Side-chain changes in a minibinder designed against a TLDc domain-containing protein

The starting design is a 70-residue minibinder that meets its target, a TLDc domain-containing protein, with two helices. All structures are models, and every effect on binding reported here comes from a calculation on the interface, not from an experiment.

Target: MLRSSLPAPAQPTLPQLGPHLPPRLTQQPWHLLYCTARDGFSLRSLYRRGGQPGSPTLLLIRDTEAQAFGAFSASAIHRSNGFYGTGETFLFSFSPELKVFRWTGRNNFFLKGDVDLLMIGGGSGRFGLWLDGDLNHGGSHPCETFDNETLSSREEFCVQDLEMWGLA

Starting design: DARLERQLREARDGIRLLEEANARYRRDPTRRNLKKVKLHQAWLIYHAMPEPPPRIRRLIEEAFERVARN

Co-folded model of the target and the binder:
């Protein structure tokens, strides 16, 4: 492995998430696949840097109000024709303590990738987490998939930094 | 049919939110308000549209037509 990580605002959060990952993943090195500081702000670029199909992915976000949150997916984040993913998907936030919002079993709306919109978790017209195509804005609302709280301090947020981590 | 009833509730909730976002956009046509209309359209497409029952498909299509007229 040529490098393990870059200096990034989400780096302290990665170790805290370890206990919440599926047990099969806890001993594997995570690699930074995409970050806005290095790669710019583009959802299309994020999709291009995605890991191999089936590779677990962590999405880490810090907004302009210094709130940190994100999602874990057991598979790569990619464009899709419908919702995909598994019940191992979860949302998380730091306020300042880590909260993990796991699958409720009420629906299967885990991930959906569109050209200009990434969506994670859903129900009743709301998304647990969404990001626009230029990765400048997003939002979070409680949703049936995860019974999550709003992940940021506000339902709509401006992205300061975003990182996507995967397993090699 | 519990599955159909749930699908109908999801569609109606999504349509209500879409129409509210559209009304805000008509009153104040900012880029932010347009993104909210698009967000709620995307929800309906991805949660309800892949194989919606004909009645639900018709409700969603009618809502999209009302938004497009604006």
């Amino acid at each position: 492995m040529l490098r393990s990580s870059l200096p990034a605002p989400a780096q302290p959060t990665l170790p805290q998430l370890g206990p919440h990952l599926p047990p099969r993943l806890t001993q594997q090195p995570w690699h930074l696949l995409y970050c806005t500081a290095r790669d710019g702000f583009s959802l299309r670029s994020l999709y291009r840097r995605g890991g191999q199909p089936g590779s677990p992915t962590l999405l880490l976000i810090r907004d302009t109000e210094a709130q940190a949150f994100g999602a874990f997916s057991a598979s790569a984040i990619h464009r899709s024709n419908g919702f995909y993913g598994t019940g191992e998907t979860f949302l998380f936030s730091f306020s300042p303590e880590l909260k993990v919002f796991r699958w409720t079993g009420r629906n299967n709306f885990f991930l959906k990738g569109d050209v200009d919109l990434l969506m994670i978790g859903g129900g009743s017209g709301r998304f647990g987490l969404w990001l626009d195509g230029d990765l400048n804005h997003g939002g979070s609302h409680p949703c049936e998939t995860f019974d999550n709280e709003t992940l940021s301090s506000r339902e709509e947020f401006c992205v300061q930094d975003l990182e996507m981590w995967g397993l090699a | 049919d519990a599955r159909l009833e749930r699908q109908l509730r999801e569609a109606r909730d999504g349509i209500r939110l879409l129409e509210e976002a559209n009304a805000r956009y008509r009153r104040d046509p900012t880029r932010r308000n347009l993104k909210k209309v698009k967000l709620h359209q995307a929800w309906l497409i991805y949660h309800a549209m892949p194989e919606p029952p004909p009645r639900i498909r018709r409700l969603i299509e009618e809502a999209f037509e009302r938004v497009a007229r604006n």

On binder helix 1, E10, D13 and L17 follow the target loop G123–R126. E10 hydrogen-bonds to the backbone of target S124 and lies near the like charge of target E144. On helix 2, R32 and K36 form salt bridges with target E156, and K35 with target D132. Binder L39 rests on target L117, F127 and W130, while W43 covers target G123–G125 and F127. Binder Y46 lies against target K112 and hydrogen-bonds to D114, and binder H47 meets target F83, F109 and F127.

Each candidate is made from, and compared with, the best design so far, called the parent. All changes are in the binder.

(1) R32S+K35E+L39F+Y46H is predicted to impair binding. The candidate has no reliable modelled placement, so explanations rest on the parent's contacts. The changes remove the side chains that pair with target E156 and D132, put an acid near D132, enlarge the residue facing L117, F127 and W130, and shorten the one reaching D114. Any of these could contribute.

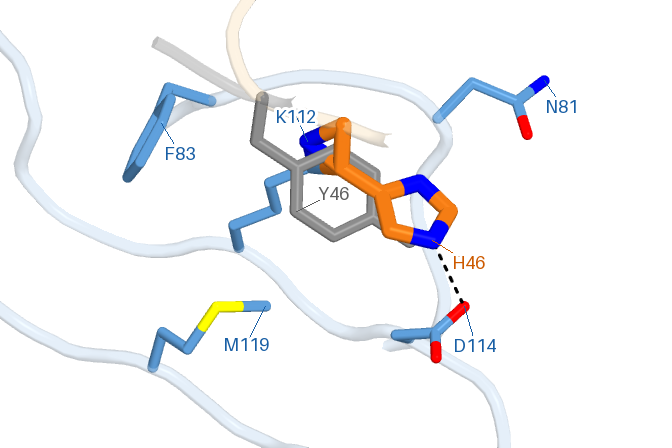
Y46H near target F83, K112 and D114, with the old side chain gray, the new one orange and target residues blue, as in all close-ups. The close-ups each come from a single predicted structure, whose polar contacts are dashed; some don't hold up in repeat predictions, and the text doesn't count them.

(2) With K36M+W43Q, predicted affinity is lower. How this candidate docks is uncertain. Methionine cannot keep the salt bridge to target E156, and glutamine replaces the broad ring that covered target G123–G125 and F127. The two effects cannot be separated here.

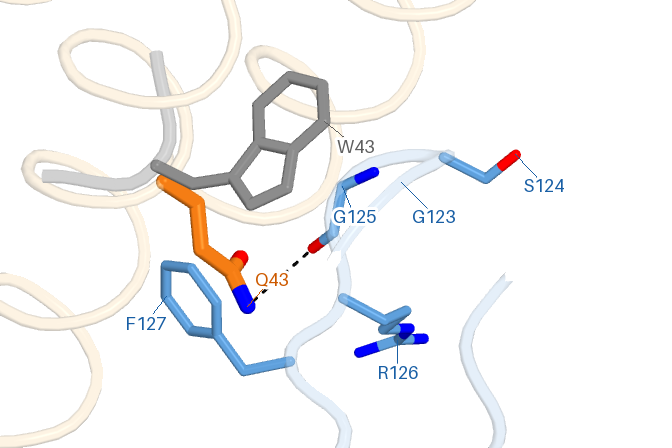
W43Q beside target G123–R126 and F127.

(3) E10Q+K36L is predicted to bind worse. Glutamine removes a negative charge near target E144, which might be expected to help, while leucine gives up the charge pairing with target E156. Without a dependable model of the complex, the cause remains open.

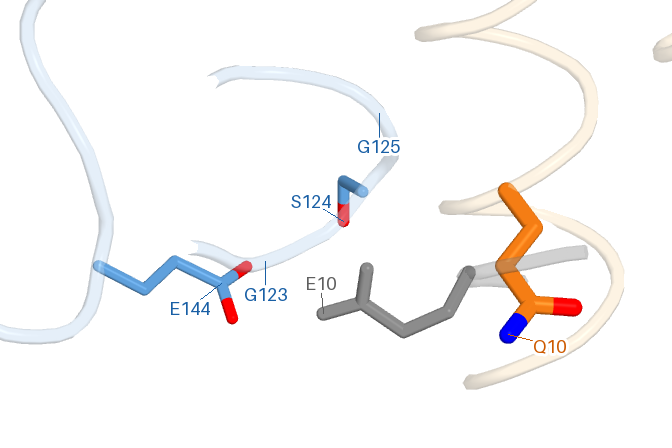
E10Q near target G123, S124 and E144.

(4) Computed binding goes up sharply with L39V+H47T, and this candidate becomes the parent. Valine keeps leucine's contacts with target L117, F127 and W130, while threonine retains only F109 among histidine's partners. Elsewhere, binder H40 gains a hydrogen bond to the backbone of target G125, K35 reaches target W130, and W43 gains target F83 while leaving S124. The smaller side chains may let helix 2 settle more closely, although neither change is tested alone.

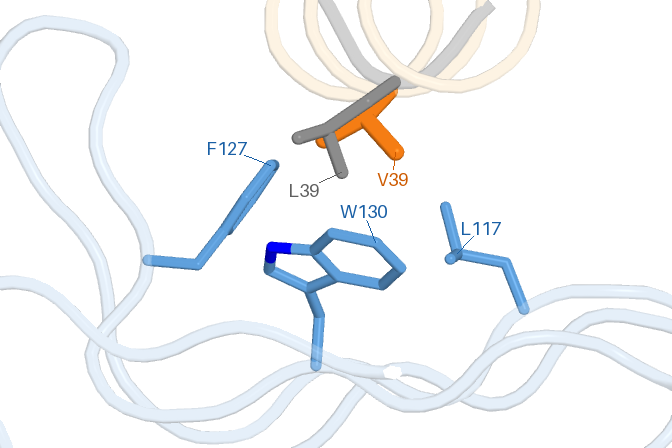
L39V facing target L117, F127 and W130.

(5) E10K+K35L is predicted to impair binding severely. No trustworthy binding mode emerges. In the parent, E10 hydrogen-bonds to the backbone of target S124, and K35 lies against target W130 and D132. Lysine at position 10 might complement target E144 but cannot accept a hydrogen bond, and leucine offers D132 no positive charge.

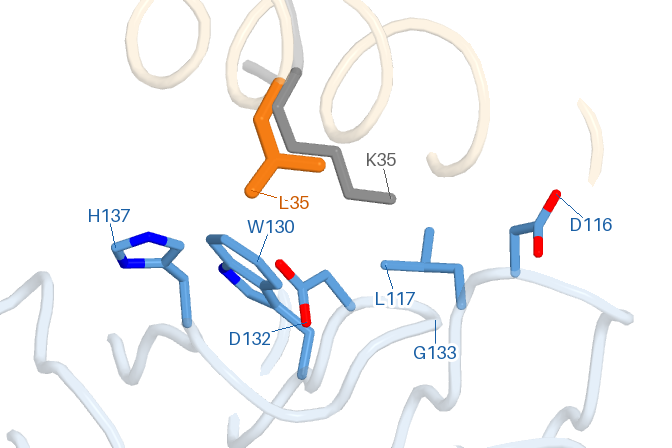
K35L near target W130, D132 and H137.

(6) Predicted affinity is much lower for K35I+K36E. Its position on the target is unresolved. Both lysines face acidic target residues in the parent, D132 and E156 respectively. Removing one charge and reversing the other plausibly turns attraction into repulsion along this stretch of helix 2.

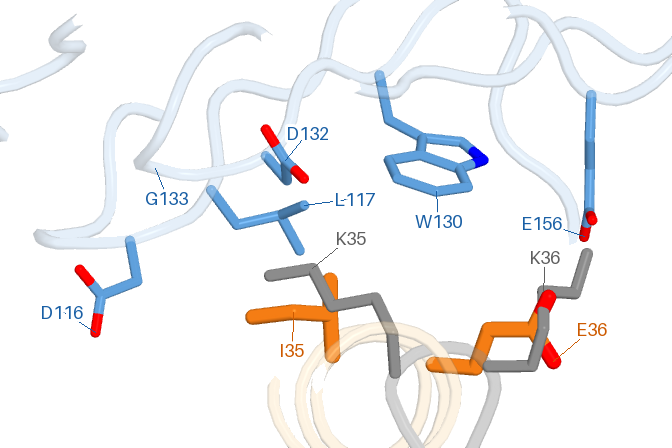
K35I+K36E near target W130, D132 and E156.

(7) K36L+V39A+H40N+Y46A is predicted to bind far worse. The model cannot place it with confidence. The changes remove the salt bridge to target E156, shrink the hydrophobic contact with L117, F127 and W130, and replace the histidine bonded to G125. They also delete the tyrosine that spans target F83, K112 and M119 and bonds to D114. With so much of helix 2 altered, no single loss can be blamed.

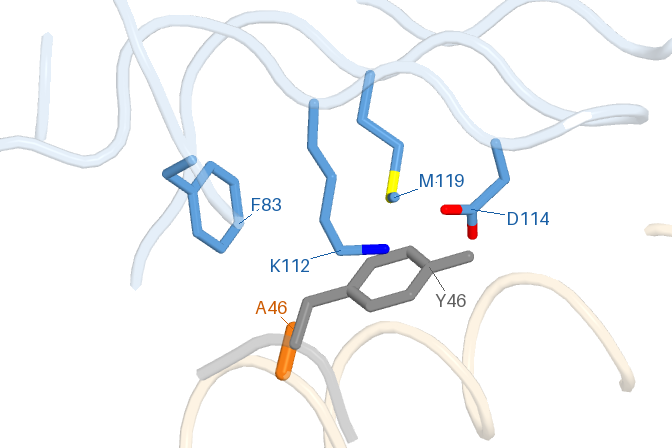
Y46A opposite target F83, K112, D114 and M119.

(8) For E10K+V39T, computed binding goes down steeply. The docking is again uncertain. Threonine is nearly the shape of valine but brings a hydroxyl to the nonpolar surface of target L117, F127 and W130, where it may lack a partner. E10K, which replaces the glutamate bonded to target S124, is shared with candidate 5 and could also be responsible.

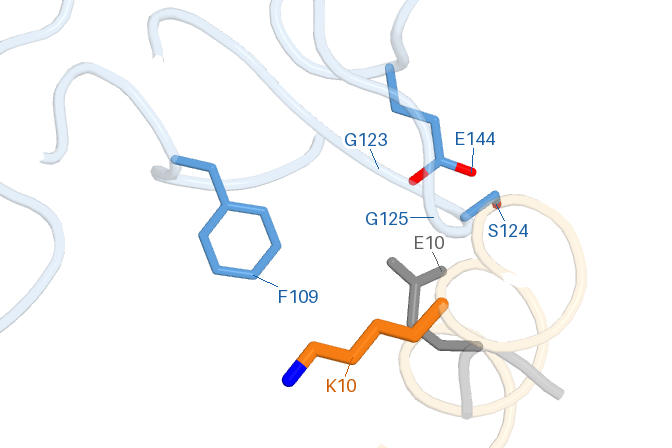
E10K, laid onto the parent's pose, near target G123, S124 and E144.

(9) D13S+L17D+K35I+W43F is predicted to impair binding. Serine loses aspartate's contact with target S124, and D17 trades leucine's contacts with target G125 and R126 for a salt bridge to R126. I35 stays against target W130 and D132. F43 still covers target G123, G125 and F127 and adds S124, but no longer reaches F83, F109 or G122. Binder E10 and H40 both lose their hydrogen bonds to the target backbone, suggesting a looser hold on the loop that the new salt bridge does not offset.

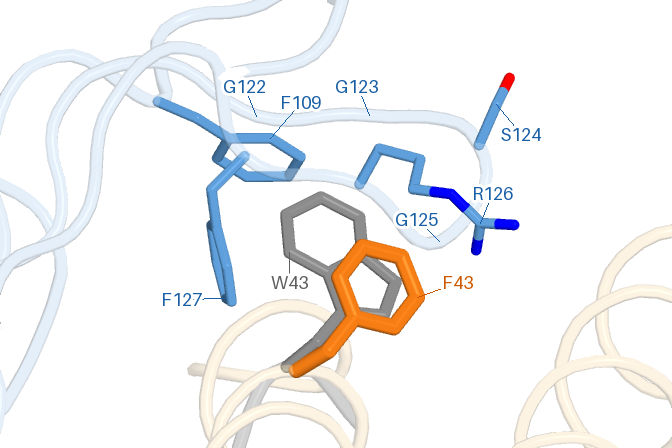
W43F beside target F109, G122–R126 and F127.

(10) Predicted affinity is lower with R16E+N22H+T30S+T47Y. Positions 16, 22 and 30 make no lasting target contact before or after. Tyrosine, despite its size, loses threonine's contact with target F109 and finds no other. Binder E10 lets go of target G123 and S124, while W43 leaves target F83, gains S124 and hydrogen-bonds to the backbone of R126. Position 47 may have too little room for a ring, though indirect effects of the other changes are possible.

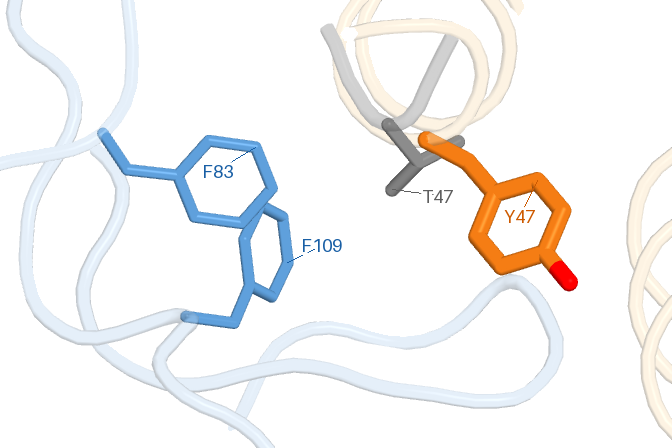
T47Y near target F83 and F109.

(11) W43S+Y46Q is predicted to bind much worse. No convincing complex is obtained. In the parent, these aromatic residues together cover target F83, F109, K112, M119, F127 and the glycine-rich loop. Smaller polar side chains would probably leave much of that surface exposed.

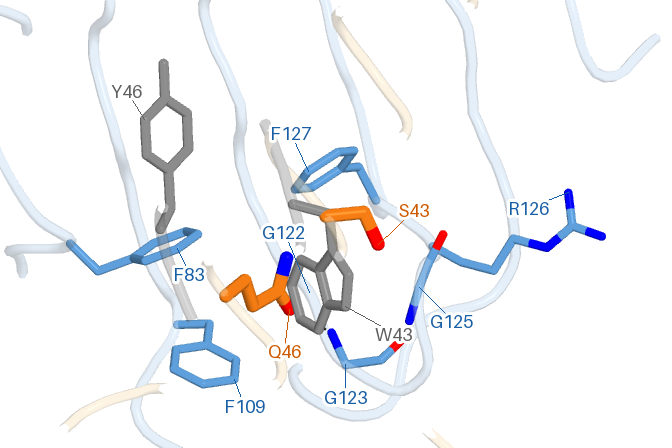
W43S+Y46Q with target F83, F109, G123, G125 and F127.

(12) K35R+W43F is predicted to improve binding, and both changes pass to the new parent. Arginine keeps target W130 and exchanges D132 for H137; its flat guanidinium group is well suited to lying against rings. Phenylalanine gives up target F83, F109 and G122 but holds G123, G125 and F127 and adds R126. Binder T47 picks up target F83, while binder M49 loses target N81. W43F also appears in candidate 9, so phenylalanine is evidently workable here without guaranteeing a gain.

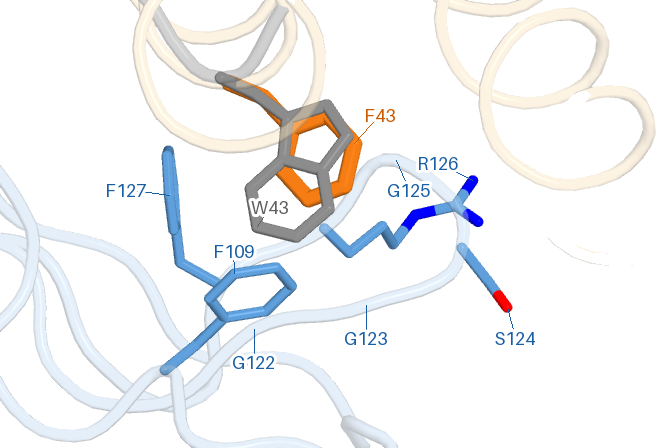
W43F next to target G123, G125, R126 and F127.

(13) Computed binding goes up with R6F+E10Q+K36M+P50L, which becomes the parent. R6 had no persistent partner, whereas F6 lies against target N107 and F109, extending the interface on helix 1. Q10 loses the hydrogen bond to target S124 and only grazes the surface, but removes the like charge beside E144. M36 gives up the salt bridge to target E156, stays alongside it and adds W130. Position 50 remains out of contact. The new aromatic contact is a plausible contributor but is not isolated; E10Q and K36M each occurred earlier in candidates predicted to bind worse.

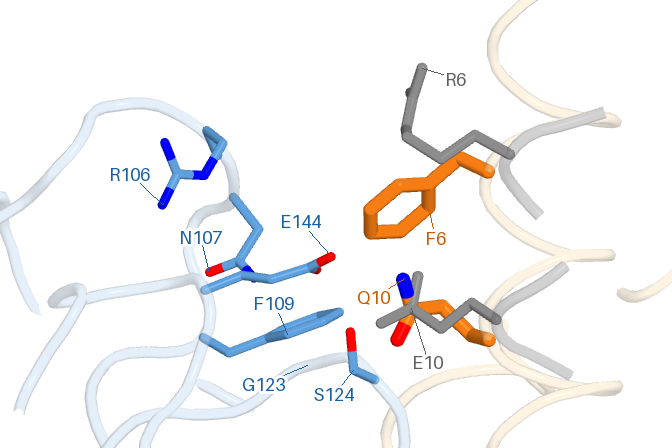
R6F+E10Q near target N107, F109, S124 and E144.

(14) Predicted affinity is far lower for F43V+T47S. The modelled placement is unreliable. Valine probably cannot cover target G123, G125, R126 and F127 as the ring does, and serine lacks a methyl group that may help threonine meet target F109. Trimming these positions further may simply leave a gap.

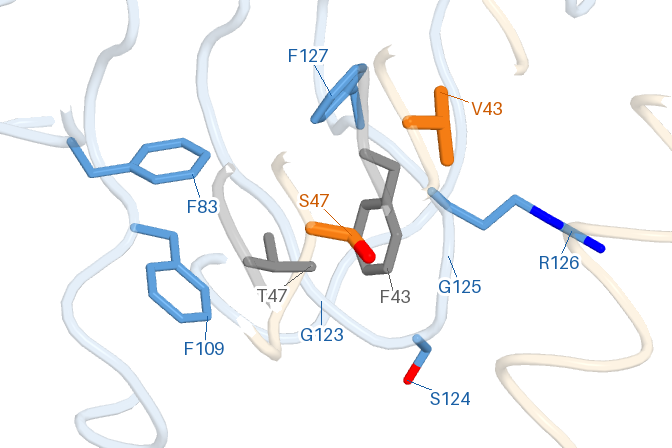
F43V+T47S near target F109, G123, G125 and F127.

(15) F6H+G14L is predicted to impair binding greatly. This complex, too, is poorly defined. Histidine puts a more polar ring where phenylalanine meets target N107 and F109. Binder G14 just brushes target G125 in the parent, so a leucine there could crowd the loop and push helix 1 away.

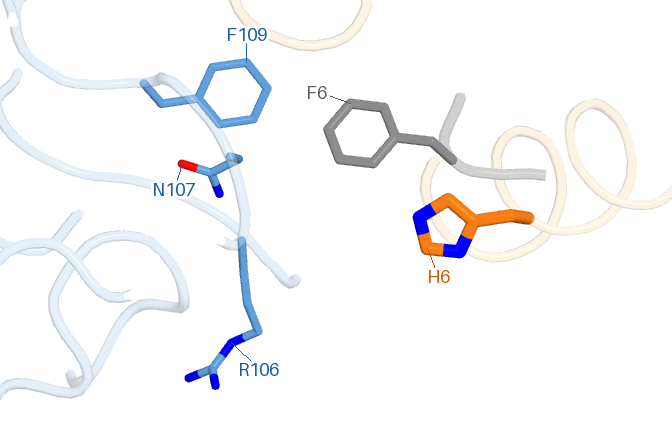
F6H, laid onto the parent's pose, near target R106, N107 and F109.

(16) With F6Y+L17Y+R35A+F43W, computed binding goes down by a wide margin. Y6 makes only glancing contact with target R106, N107 and F109, and A35 loses target W130 and H137, meeting D116 instead. W43 moves off target G125, R126 and F127 toward F83, F109 and G122. Binder Y46 loses target M119, and T47 loses target F109. There are gains: Y17 adds target S124 and a hydrogen bond to R126, binder R24 pairs with target E156, and R32 reaches target H137. These apparently do not compensate for the weakened contacts with the target's aromatic residues.

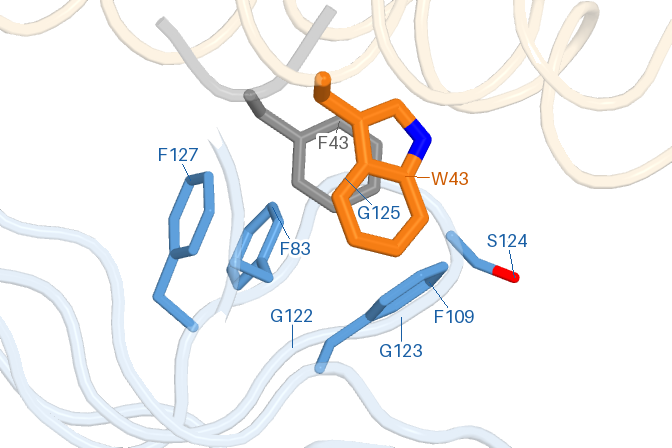
F43W beside target F83, F109 and G122–S124.

(17) F6A+R35K is predicted to bind worse. Alanine loses the contacts with target N107 and F109. Lysine keeps target W130 and forms a salt bridge with D132, while binder R32 takes over target H137 and hydrogen-bonds to it. Since that region stays well engaged, loss of the ring at position 6 is the likelier cause, though this remains an inference.

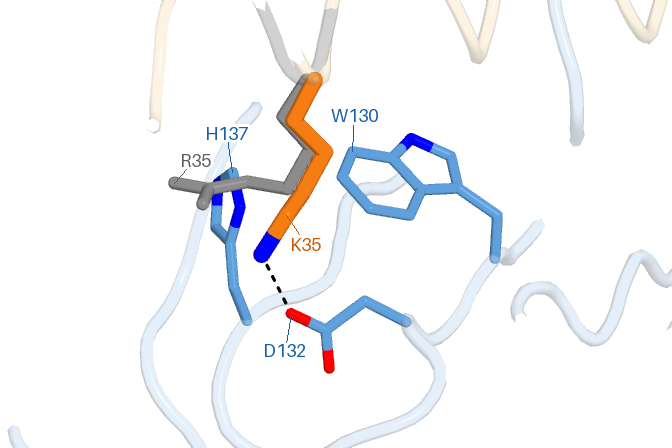
R35K near target W130, D132 and H137.

The best design is candidate 13, which carries R6F+E10Q+K35R+K36M+L39V+W43F+H47T+P50L relative to the start. It is predicted to bind far better than the starting design, and its interface is modelled with confidence.

Final design: DARLEFQLRQARDGIRLLEEANARYRRDPTRRNLRMVKVHQAFLIYTAMLEPPPRIRRLIEEAFERVARN

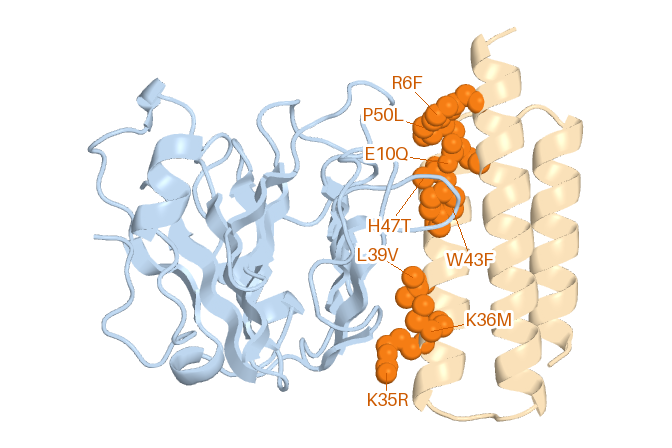
The final complex, with the target pale blue, the binder pale orange and side chains that differ from the start as orange spheres.

For this target, the predictions favor a helix 2 that combines compact and aromatic side chains. Position 39 suits a small hydrophobic residue, valine, against target L117, F127 and W130, and position 47 suits threonine beside target F109. Position 43 calls for a ring over the target's glycine-rich loop and F127, with phenylalanine in the best design. Binder Y46 covers target F83, K112 and M119 and hydrogen-bonds to D114, while binder H40 bonds to the G125 backbone. Earlier on this helix, long side chains are favored: R32 pairs with target E156, and R35 and M36 lie against target W130.

On helix 1, the predictions favor phenylalanine at position 6 against target N107 and F109. In the final model, binder R9 pairs with target E144 and position 10 is neutral, while D13 and L17 follow the target loop at S124–R126.

Changes to avoid are loss of the rings at 6, 43 or 46, acids at 35 or 36, lysine at 10, a polar residue at 39, and bulk at 14, 39 or 47. Each was tested alongside other changes, so these preferences are inferred from combinations. Throughout, an added salt bridge or hydrogen bond does not by itself secure higher predicted affinity when contacts elsewhere are lost.